Side-chain edits to a minibinder against cytochrome c

The target was cytochrome c from Gammaproteobacteria.

Target sequence: MLYQSVKHHSIFSQATHLFLLLTGMMISSAALSASASTERSGGKIFNSFCVACHMHGVAGAPKLGSQADWLPRKEQGMPTLLKHAIEGLNAMPPKGMCSNCSENEIQAAIQFMLDNS

Starting binder sequence: MQEVVRKFDEALMNGEEPEEALERLLRELERDGPKDSEDYREARRFLVVLLERIRAYERAQRAAKKGKGSPEEAKYFWI

Folding the sequences together gives this model.
């Protein structure tokens, strides 16, 4: 009688452990997927908002692909460049006129220009 | 917003001066645009703000030539 009681509990315990492990893995996957899709890439932001001025050098804007324009700006560092872009500086309007851009999106657009200049 | 940026970019690719292109696009928007829409307000803001900024830049450049402006400011006018 003791052996049959132990076998019943053992079988129940194994099934419960397997069920809980499978459920936990599915929850983790869903969370990762939701987190991955919230912000636009630097290239997307550049092409949507920055391109008219930074491709053509409007009012002295540093041009994409010009090492000469960007080298002095690279020396200022990303924190300074980001501050200037967020607040605006002289001819550059705040956030390059992208009022719905997050600070991370603006930083990604700056990095895109640095990486291609 | 993206439509007005595209039109401005195209105007510059076609060789228009930035101030002239912005003035033309603003006239066209105010004449023909659907003035009740959020898209109109955003496009108008883009054109007006950028036009004001370009004119301020040109004033600063003229002042620098007369020795009134800072050469360092003109060098780093954009980020």
């Amino acid at each position: 009688m003791l052996y049959q009681s132990v076998k019943h509990h053992s079988i129940f315990s194994q099934a419960t452990h397997l069920f809980l492990l499978l459920t936990g893995m599915m929850i983790s996957s869903a969370a990762l997927s939701a987190s991955a899709s919230t912000e636009r890439s630097g290239g997307k932001i550049f092409n949507s908002f920055c391109v008219a001025c930074h491709m053509h050098g409007v009012a002295g804007a540093p041009k994409l692909g010009s090492q000469a324009d960007w080298l002095p700006r690279k020396e200022q560092g990303m924190p300074t460049l980001l501050k200037h872009a967020i607040e605006g500086l002289n001819a550059m309007p705040p956030k390059g006129m992208c009022s719905n851009c997050s600070e991370n999106e603006i930083q990604a657009a700056i990095q895109f220009m640095l990486d291609n200049s | 917003m993206q439509e007005v940026v595209r039109k401005f970019d195209e105007a510059l690719m076609n060789g228009e001066e930035p101030e002239e292109a912005l003035e033309r696009l603003l006239r066209e928007l105010e004449r023909d645009g659907p003035k009740d829409s959020e898209d109109y307000r955003e496009a108008r803001r883009f054109l007006v703000v950028l036009l004001e900024r370009i004119r301020a830049y040109e004033r600063a450049q003229r002042a620098a030539k007369k020795g009134k402006g800072s050469p360092e400011e003109a060098k780093y006018f954009w980020i």

All structures and binding effects described here are computed predictions, and experiments might show otherwise.

1. The first variant changed binder Val5 to Tyr and Asp9 to Tyr in helix 1, and Pro18 to Leu in helix 2. Predicted affinity fell steeply, and the starting design remained the incumbent. Val5 had grazed target Ala52 and its neighbours, Asp9 had hydrogen-bonded to target His56, and Pro18 had rested on target Val58. The variant could not be placed reliably, so crowding by the larger side chains is only a possible explanation.

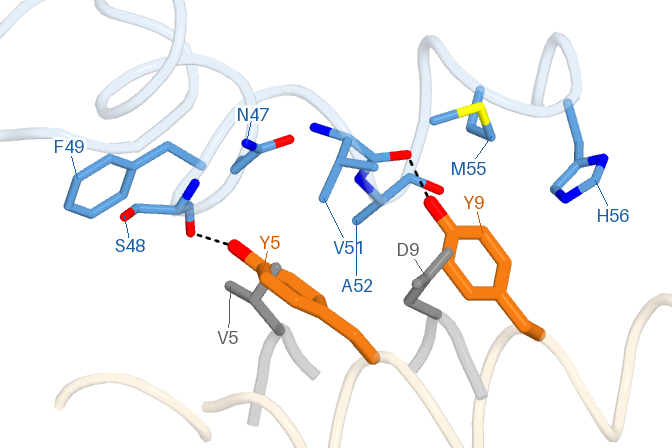
Val5 to Tyr and Asp9 to Tyr near target Phe49, Ala52 and His56, with old side chains in gray, new ones in orange and target residues in blue. In every panel, a dashed line is a polar contact in that particular model; the text counts only contacts that most of the models share.

2. Binder Ile54 to Val, in helix 3, left predicted binding about the same, and the incumbent stood. Isoleucine had lain against target Val58, whereas the shorter valine only brushed Val58 and Ala59. Binder Phe8 gained contact with target Val58, perhaps compensating, while binder Asp9 and Tyr76 lost their packing against target Ala52 and Pro72, respectively.

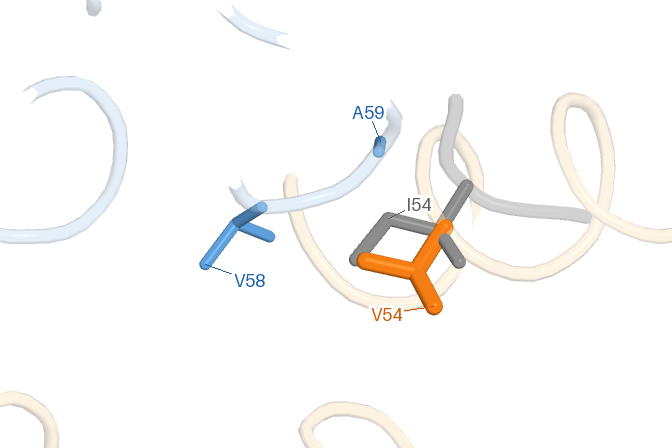
Ile54 to Val beside target Val58 and Ala59.

3. In the binder's C-terminal loop, Tyr76 to His and Ile79 to Val made little difference to predicted affinity and were not retained. Tyr76 had leaned on target Pro72, but histidine merely grazed target Asn90. Ile79 had reached target Trp70, His84, Ala85 and Met92, of which valine kept only Met92. These losses do not explain the unchanged outcome.

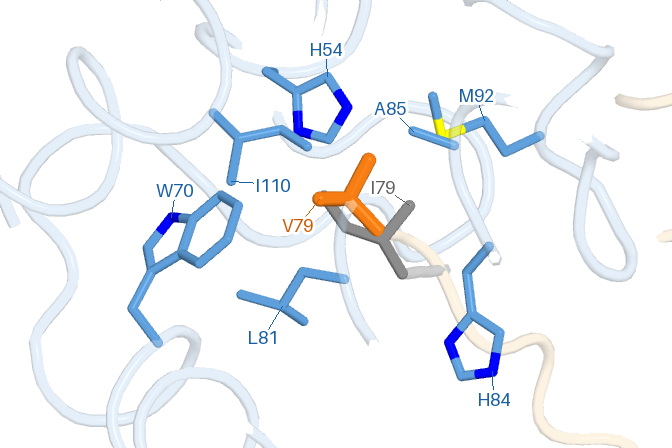
Ile79 to Val among target Trp70, His84, Ala85 and Met92.

4. With binder Val5 to Ile in helix 1, and Arg53 to Ile and Tyr57 to Leu in helix 3, the modelled interface deteriorated severely and the incumbent was kept. No dependable arrangement of the complex emerged. Arg53 had hydrogen-bonded to the backbone of target Asn90 and Met92, which an isoleucine side chain cannot do, and Tyr57 had covered target Ala59 and Gly60. Either loss could have contributed.

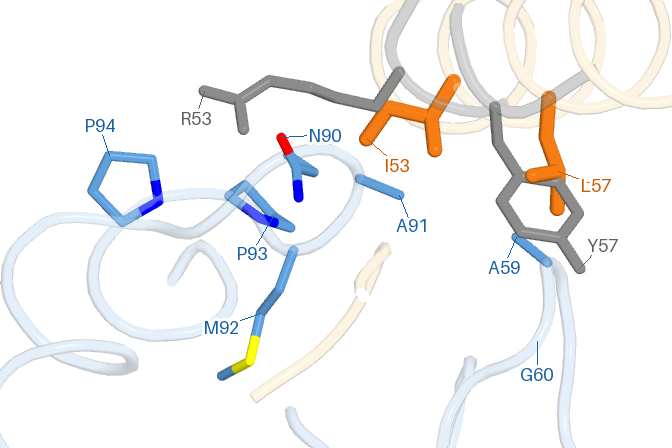
Arg53 to Ile and Tyr57 to Leu near target Ala59, Gly60, Asn90 and Met92.

5. Binder Asp9 to Val in helix 1 was combined with Tyr76 to Asn and Trp78 to Thr in the terminal loop. Predicted binding was stronger, and this variant became the incumbent. Val9 exchanged contacts with target Ala52 and His56 for a nonpolar one with target Val51, and Asn76 left target Pro72 to skim Asn90. Trp78 had spread across the target loops around Ala61 and Met92, whereas threonine retained only Ala61 and a backbone hydrogen bond to target Arg73. Binder Phe8 and Phe46 gained target Val58 and Ala52, respectively, suggesting that the helices seated better, although no single edit can be credited.

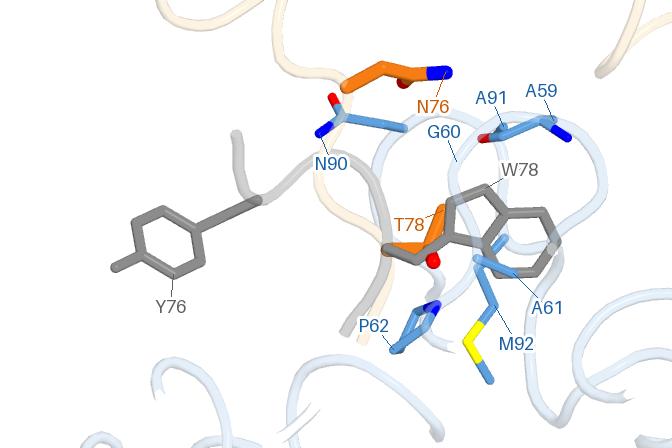
Trp78 to Thr and Tyr76 to Asn near target Ala61, Asn90 and Met92.

6. Changing binder Phe8 to Tyr in helix 1 weakened predicted binding, so variant 5 remained the incumbent. Phenylalanine had touched target Ala52 and Val58, but tyrosine kept only Ala52, and the backbone of binder Phe77 lost its hydrogen bond to target Asn90. The added hydroxyl probably suited this nonpolar patch poorly, since burying a polar group is costly without a partner.

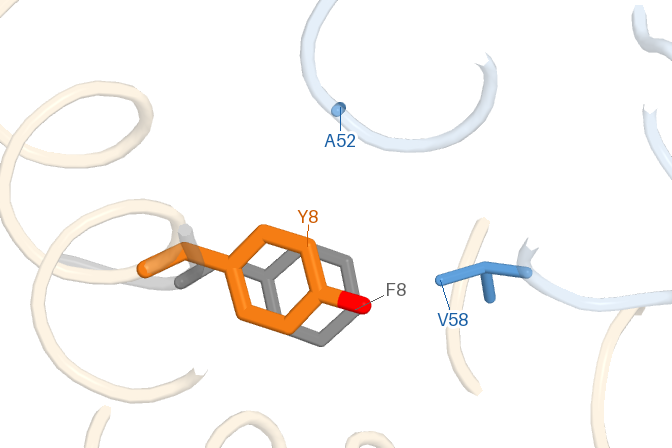
Phe8 to Tyr against target Ala52 and Val58.

7. Binder Leu12 to Val in helix 1, with Phe77 to Tyr and Thr78 to Ser in the terminal loop, produced no appreciable change in predicted affinity. Val12 kept target His56 and added Val58. Tyr77 lay against target Asn90 and Ala91 and made backbone hydrogen bonds with Ala91 and Met92. Ser78 stayed on target Ala61 and bonded to the Gly60 backbone, but lost the bond to Arg73. Small side chains thus seemed tolerable at binder positions 12 and 78, though the incumbent did not change.

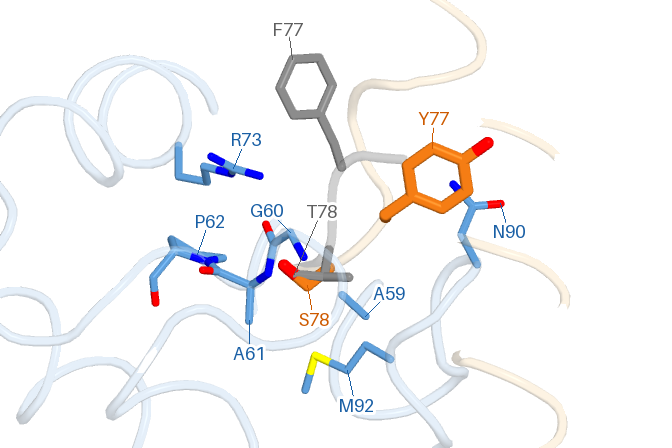
Thr78 to Ser and Phe77 to Tyr near target Gly60, Ala61, Asn90 and Met92.

8. Binder Gln2 to Glu and Val9 to Ser in helix 1, with Lys66 to Ala in helix 3, lowered predicted affinity and were discarded. Glu2 preserved the hydrogen bond to target Ser48, and position 66 had no lasting target contact in either form. Ser9 left target Val51 for Ala52 and a hydrogen bond to His56, much like the original aspartate. The contacts that binder Phe8 and Phe46 had gained in variant 5 also disappeared. This pattern suggests, without isolating the effect, that position 9 did better with a nonpolar side chain.

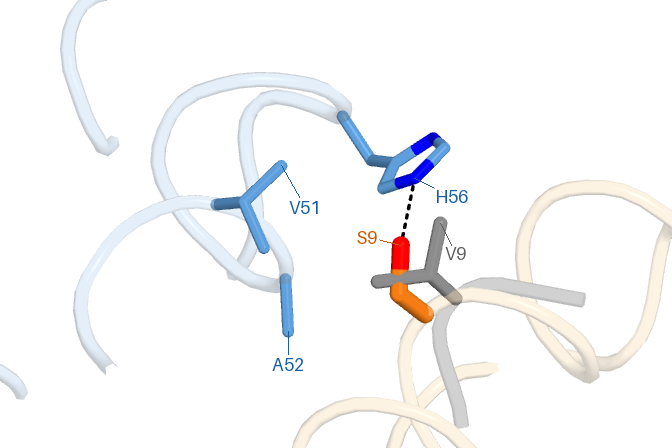
Val9 to Ser beside target Val51, Ala52 and His56.

9. The next edits were binder Met13 to Tyr in helix 1, Phe46 to Leu in helix 3 and Thr78 to Tyr in the terminal loop. Predicted binding was far weaker, and the incumbent stayed. Met13 had only grazed target His56, Phe46 had bridged target Ala52 and Met97, and Thr78 had met target Ala61 and Arg73. Without a trustworthy model of the complex, the cause remained unresolved. Bulk at position 78 was an incomplete explanation, since the starting design had accommodated tryptophan there.

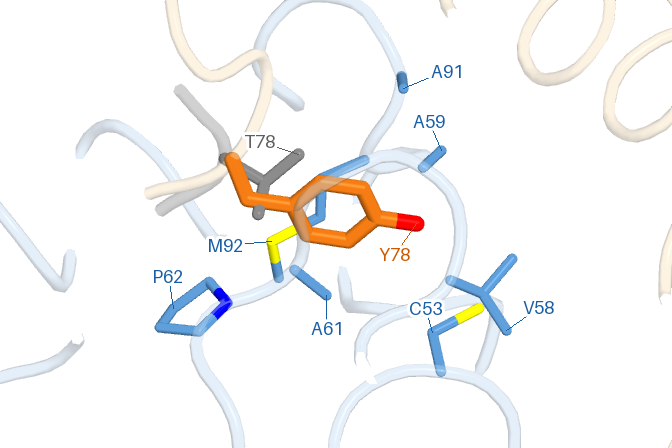
Thr78 to Tyr near target Ala59, Ala61, Ala91 and Met92.

10. After binder Arg53 to Gln in helix 3 and Asn76 to Gly in the terminal loop, the modelled interface deteriorated, and neither edit was kept. Glutamine retained target Ala91 but lost Pro93 and the hydrogen bonds to the Asn90 and Met92 backbone. Gly76, like asparagine, had only slight contact with target Asn90. Arginine's long reach and guanidinium group suit backbone carbonyls, so its removal was the likelier cause, although glycine may also have loosened the loop.

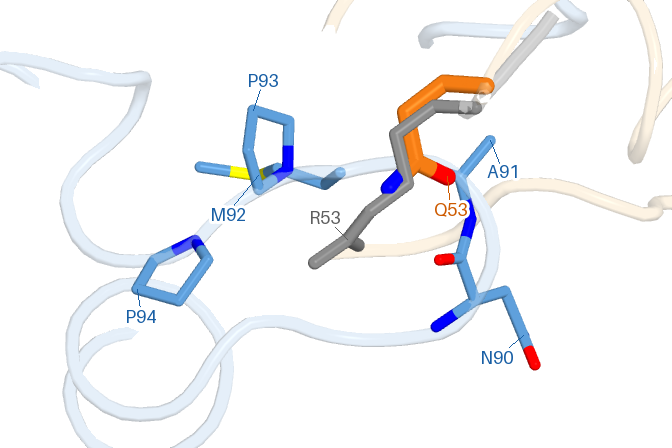
Arg53 to Gln facing target Asn90, Ala91, Met92 and Pro93.

11. Binder Val5 to Ile in helix 1 and Phe77 to Tyr in the terminal loop raised predicted affinity, giving a new incumbent. Valine had only skimmed the target, while the longer isoleucine reached target Phe49. Phe77 had offered a backbone hydrogen bond to target Asn90, whereas Tyr77 lay against that residue and bonded, backbone to backbone, with Ala91. Either edit may have helped. Their earlier appearances, in variants 4 and 7, show how accompanying edits can obscure a contribution.

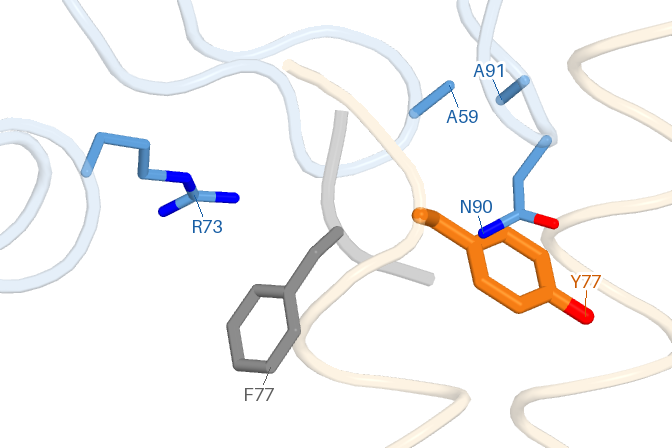
Phe77 to Tyr near target Asn90 and Ala91.

12. Binder Arg53 to Ala in helix 3 and Thr78 to Ile in the terminal loop gave weaker predicted binding, leaving variant 11 in place. Alanine kept only target Ala91, again forfeiting arginine's hydrogen bonds. In the incumbent, Thr78 had bonded to target Gly60 and Arg73 and touched Ala61, Ala91 and Met92. Isoleucine, which lacks the hydroxyl, held no stable contact, and binder Ile79 lost target Pro62 and Trp70. Both edits removed polar attachments, and their effects could not be separated.

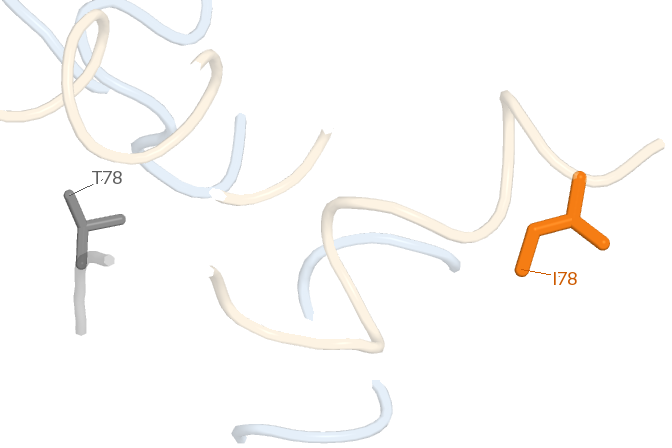
Thr78 to Ile, with the old binder laid onto the new pose and no target residue near enough to be drawn.

13. When binder Phe8 to Tyr and Leu12 to Asp in helix 1 accompanied Asn76 to Leu in the terminal loop, predicted affinity fell sharply and the incumbent was retained. The variant's position on the target was uncertain. Tyr8 had already been unfavourable alone, and Asp12 put a charge where leucine had rested on target His56, plausibly compounding the cost. Asn76 had bonded to target Asn90 through its backbone, which leucine could in principle also do.

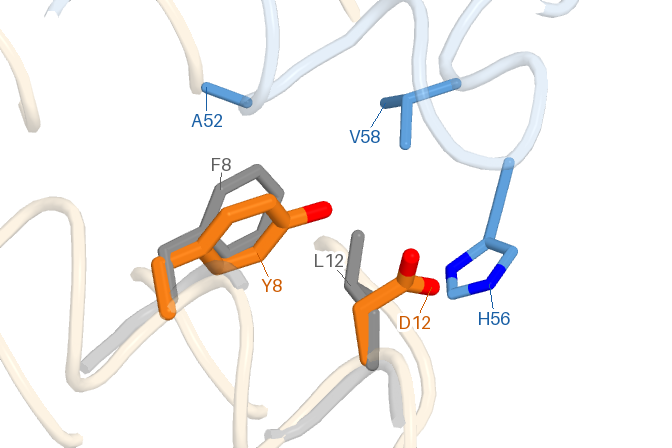
Leu12 to Asp and Phe8 to Tyr near target Ala52, His56 and Val58.

14. The modelled interface improved with binder Met13 to Gly in helix 1 and Glu20 to Ala in helix 2, and both were carried forward. Position 13 grazed target His56 before and after, and position 20 stayed out of regular contact. Binder Ile5, Arg45 and Lys75 actually lost their respective interactions with target Phe49, Met97 and Arg73. The contacts therefore did not account for the gain.

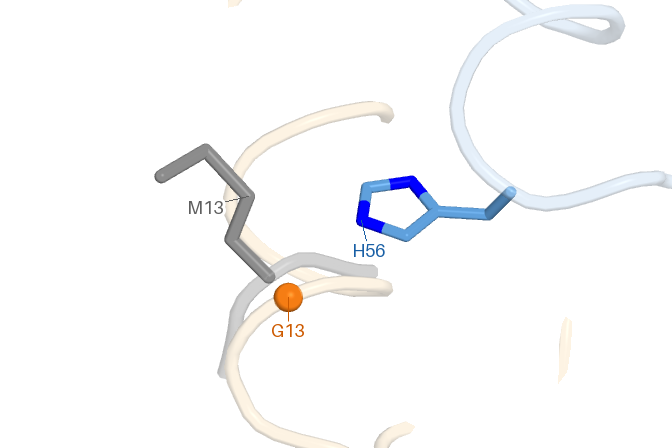
Met13 to Gly beside target His56.

15. Binder Ile54 to Val in helix 3, now made on variant 14, strengthened predicted binding and entered the incumbent. As in variant 2, firm contact with target Val58 gave way to a light touch on Val58 and Ala59. The contacts did not explain why a previously neutral edit now helped, but its value appeared to depend on the surrounding sequence.

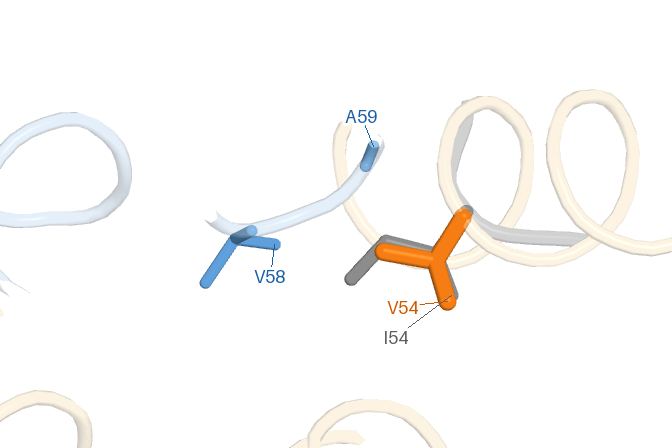
Ile54 to Val next to target Val58 and Ala59.

16. Binder Ile5 to Trp in helix 1 and Ile79 to Tyr at the C-terminus made predicted binding much weaker, and both were dropped. Ile5 had sat against target Ala52, and Ile79 had occupied a hydrophobic pocket formed by target Pro62, Trp70, Leu81, Met92 and Ile110. No credible binding geometry was obtained. Either site may have lacked room for a rigid aromatic ring, a reading consistent with Tyr5 in variant 1.

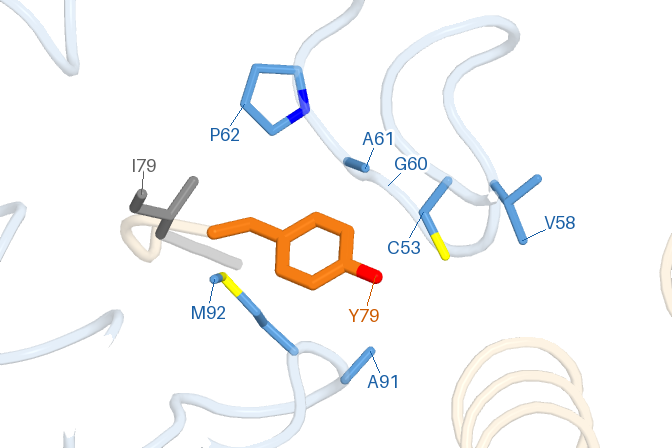
Ile79 to Tyr near target Ala61, Pro62 and Met92.

17. With binder Val4 to Ala in helix 1, Arg45 to Glu in helix 3 and Ala74 to Leu in the terminal loop, predicted affinity rose and the variant became the incumbent. Positions 4 and 74 had no persistent target contact before or after. Glu45 settled against target Met97, which arginine had only brushed, presumably through its methylene groups, since methionine offers no charged partner. The backbone of binder Ile79 gained a hydrogen bond to target His84, while binder Pro18 and Thr78 lost target Val58 and Ala61, respectively. The gain could not be assigned to one edit.

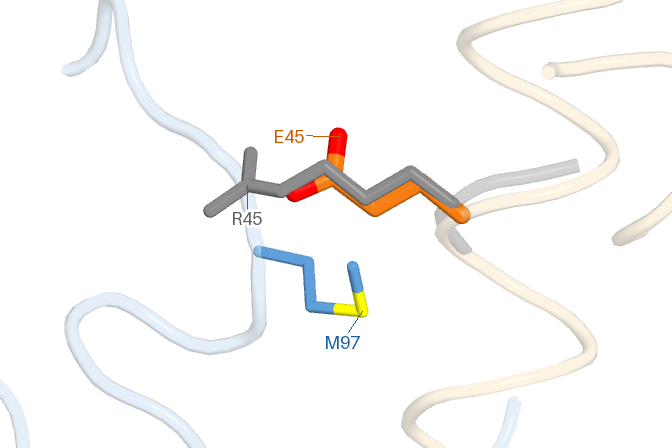
Arg45 to Glu beside target Met97.

Variant 17 was the best design overall, with a confidently modelled interface and far stronger predicted binding than the starting design. It carried Val4 to Ala, Val5 to Ile, Asp9 to Val, Met13 to Gly, Glu20 to Ala, Arg45 to Glu, Ile54 to Val, Ala74 to Leu, Tyr76 to Asn, Phe77 to Tyr and Trp78 to Thr.

Final binder sequence: MQEAIRKFVEALGNGEEPEAALERLLRELERDGPKDSEDYREAREFLVVLLERVRAYERAQRAAKKGKGSPEELKNYTI

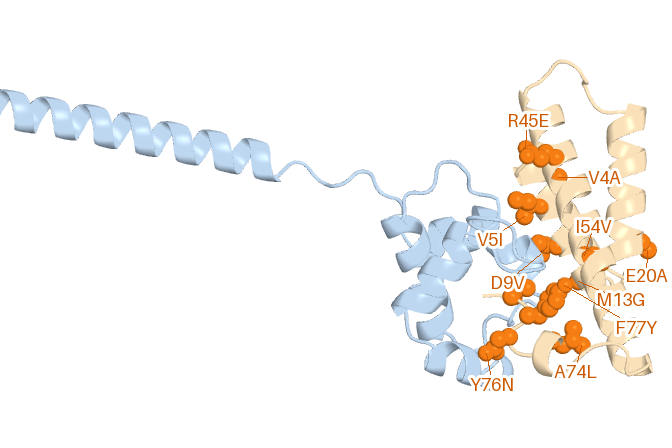
The whole final complex, with the target in pale blue, the binder in pale orange and side chains that differ from the start as orange spheres.

Against this target, the predictions favoured a largely nonpolar helical face supported by hydrogen bonds to the target's backbone. In binder helix 1, they favoured phenylalanine at position 8 over target Ala52 and Val58, aliphatic residues at 5 and 9 against target Ala52 and Val51, and leucine or valine at 12 on target His56. In helix 3, the best design kept Phe46 across target Ala52 and Met97, Tyr57 over target Ala59 and Gly60, and Arg53 reaching the backbone of target Asn90 and Met92. In the terminal loop, it used Asn76 to bond to target Arg73, Tyr77 against target Asn90 and Ala91, a small hydroxyl side chain at 78 for the target Gly60 backbone, and Ile79 in the pocket beside target Trp70.

The predictions disfavoured tyrosine at binder position 8, the only penalty traced to a single edit. On the weaker evidence of combined edits, they also argued against replacing Arg53, or placing aromatic rings at 5 or 79, serine or tyrosine at 9, aspartate at 12, or isoleucine or tyrosine at 78.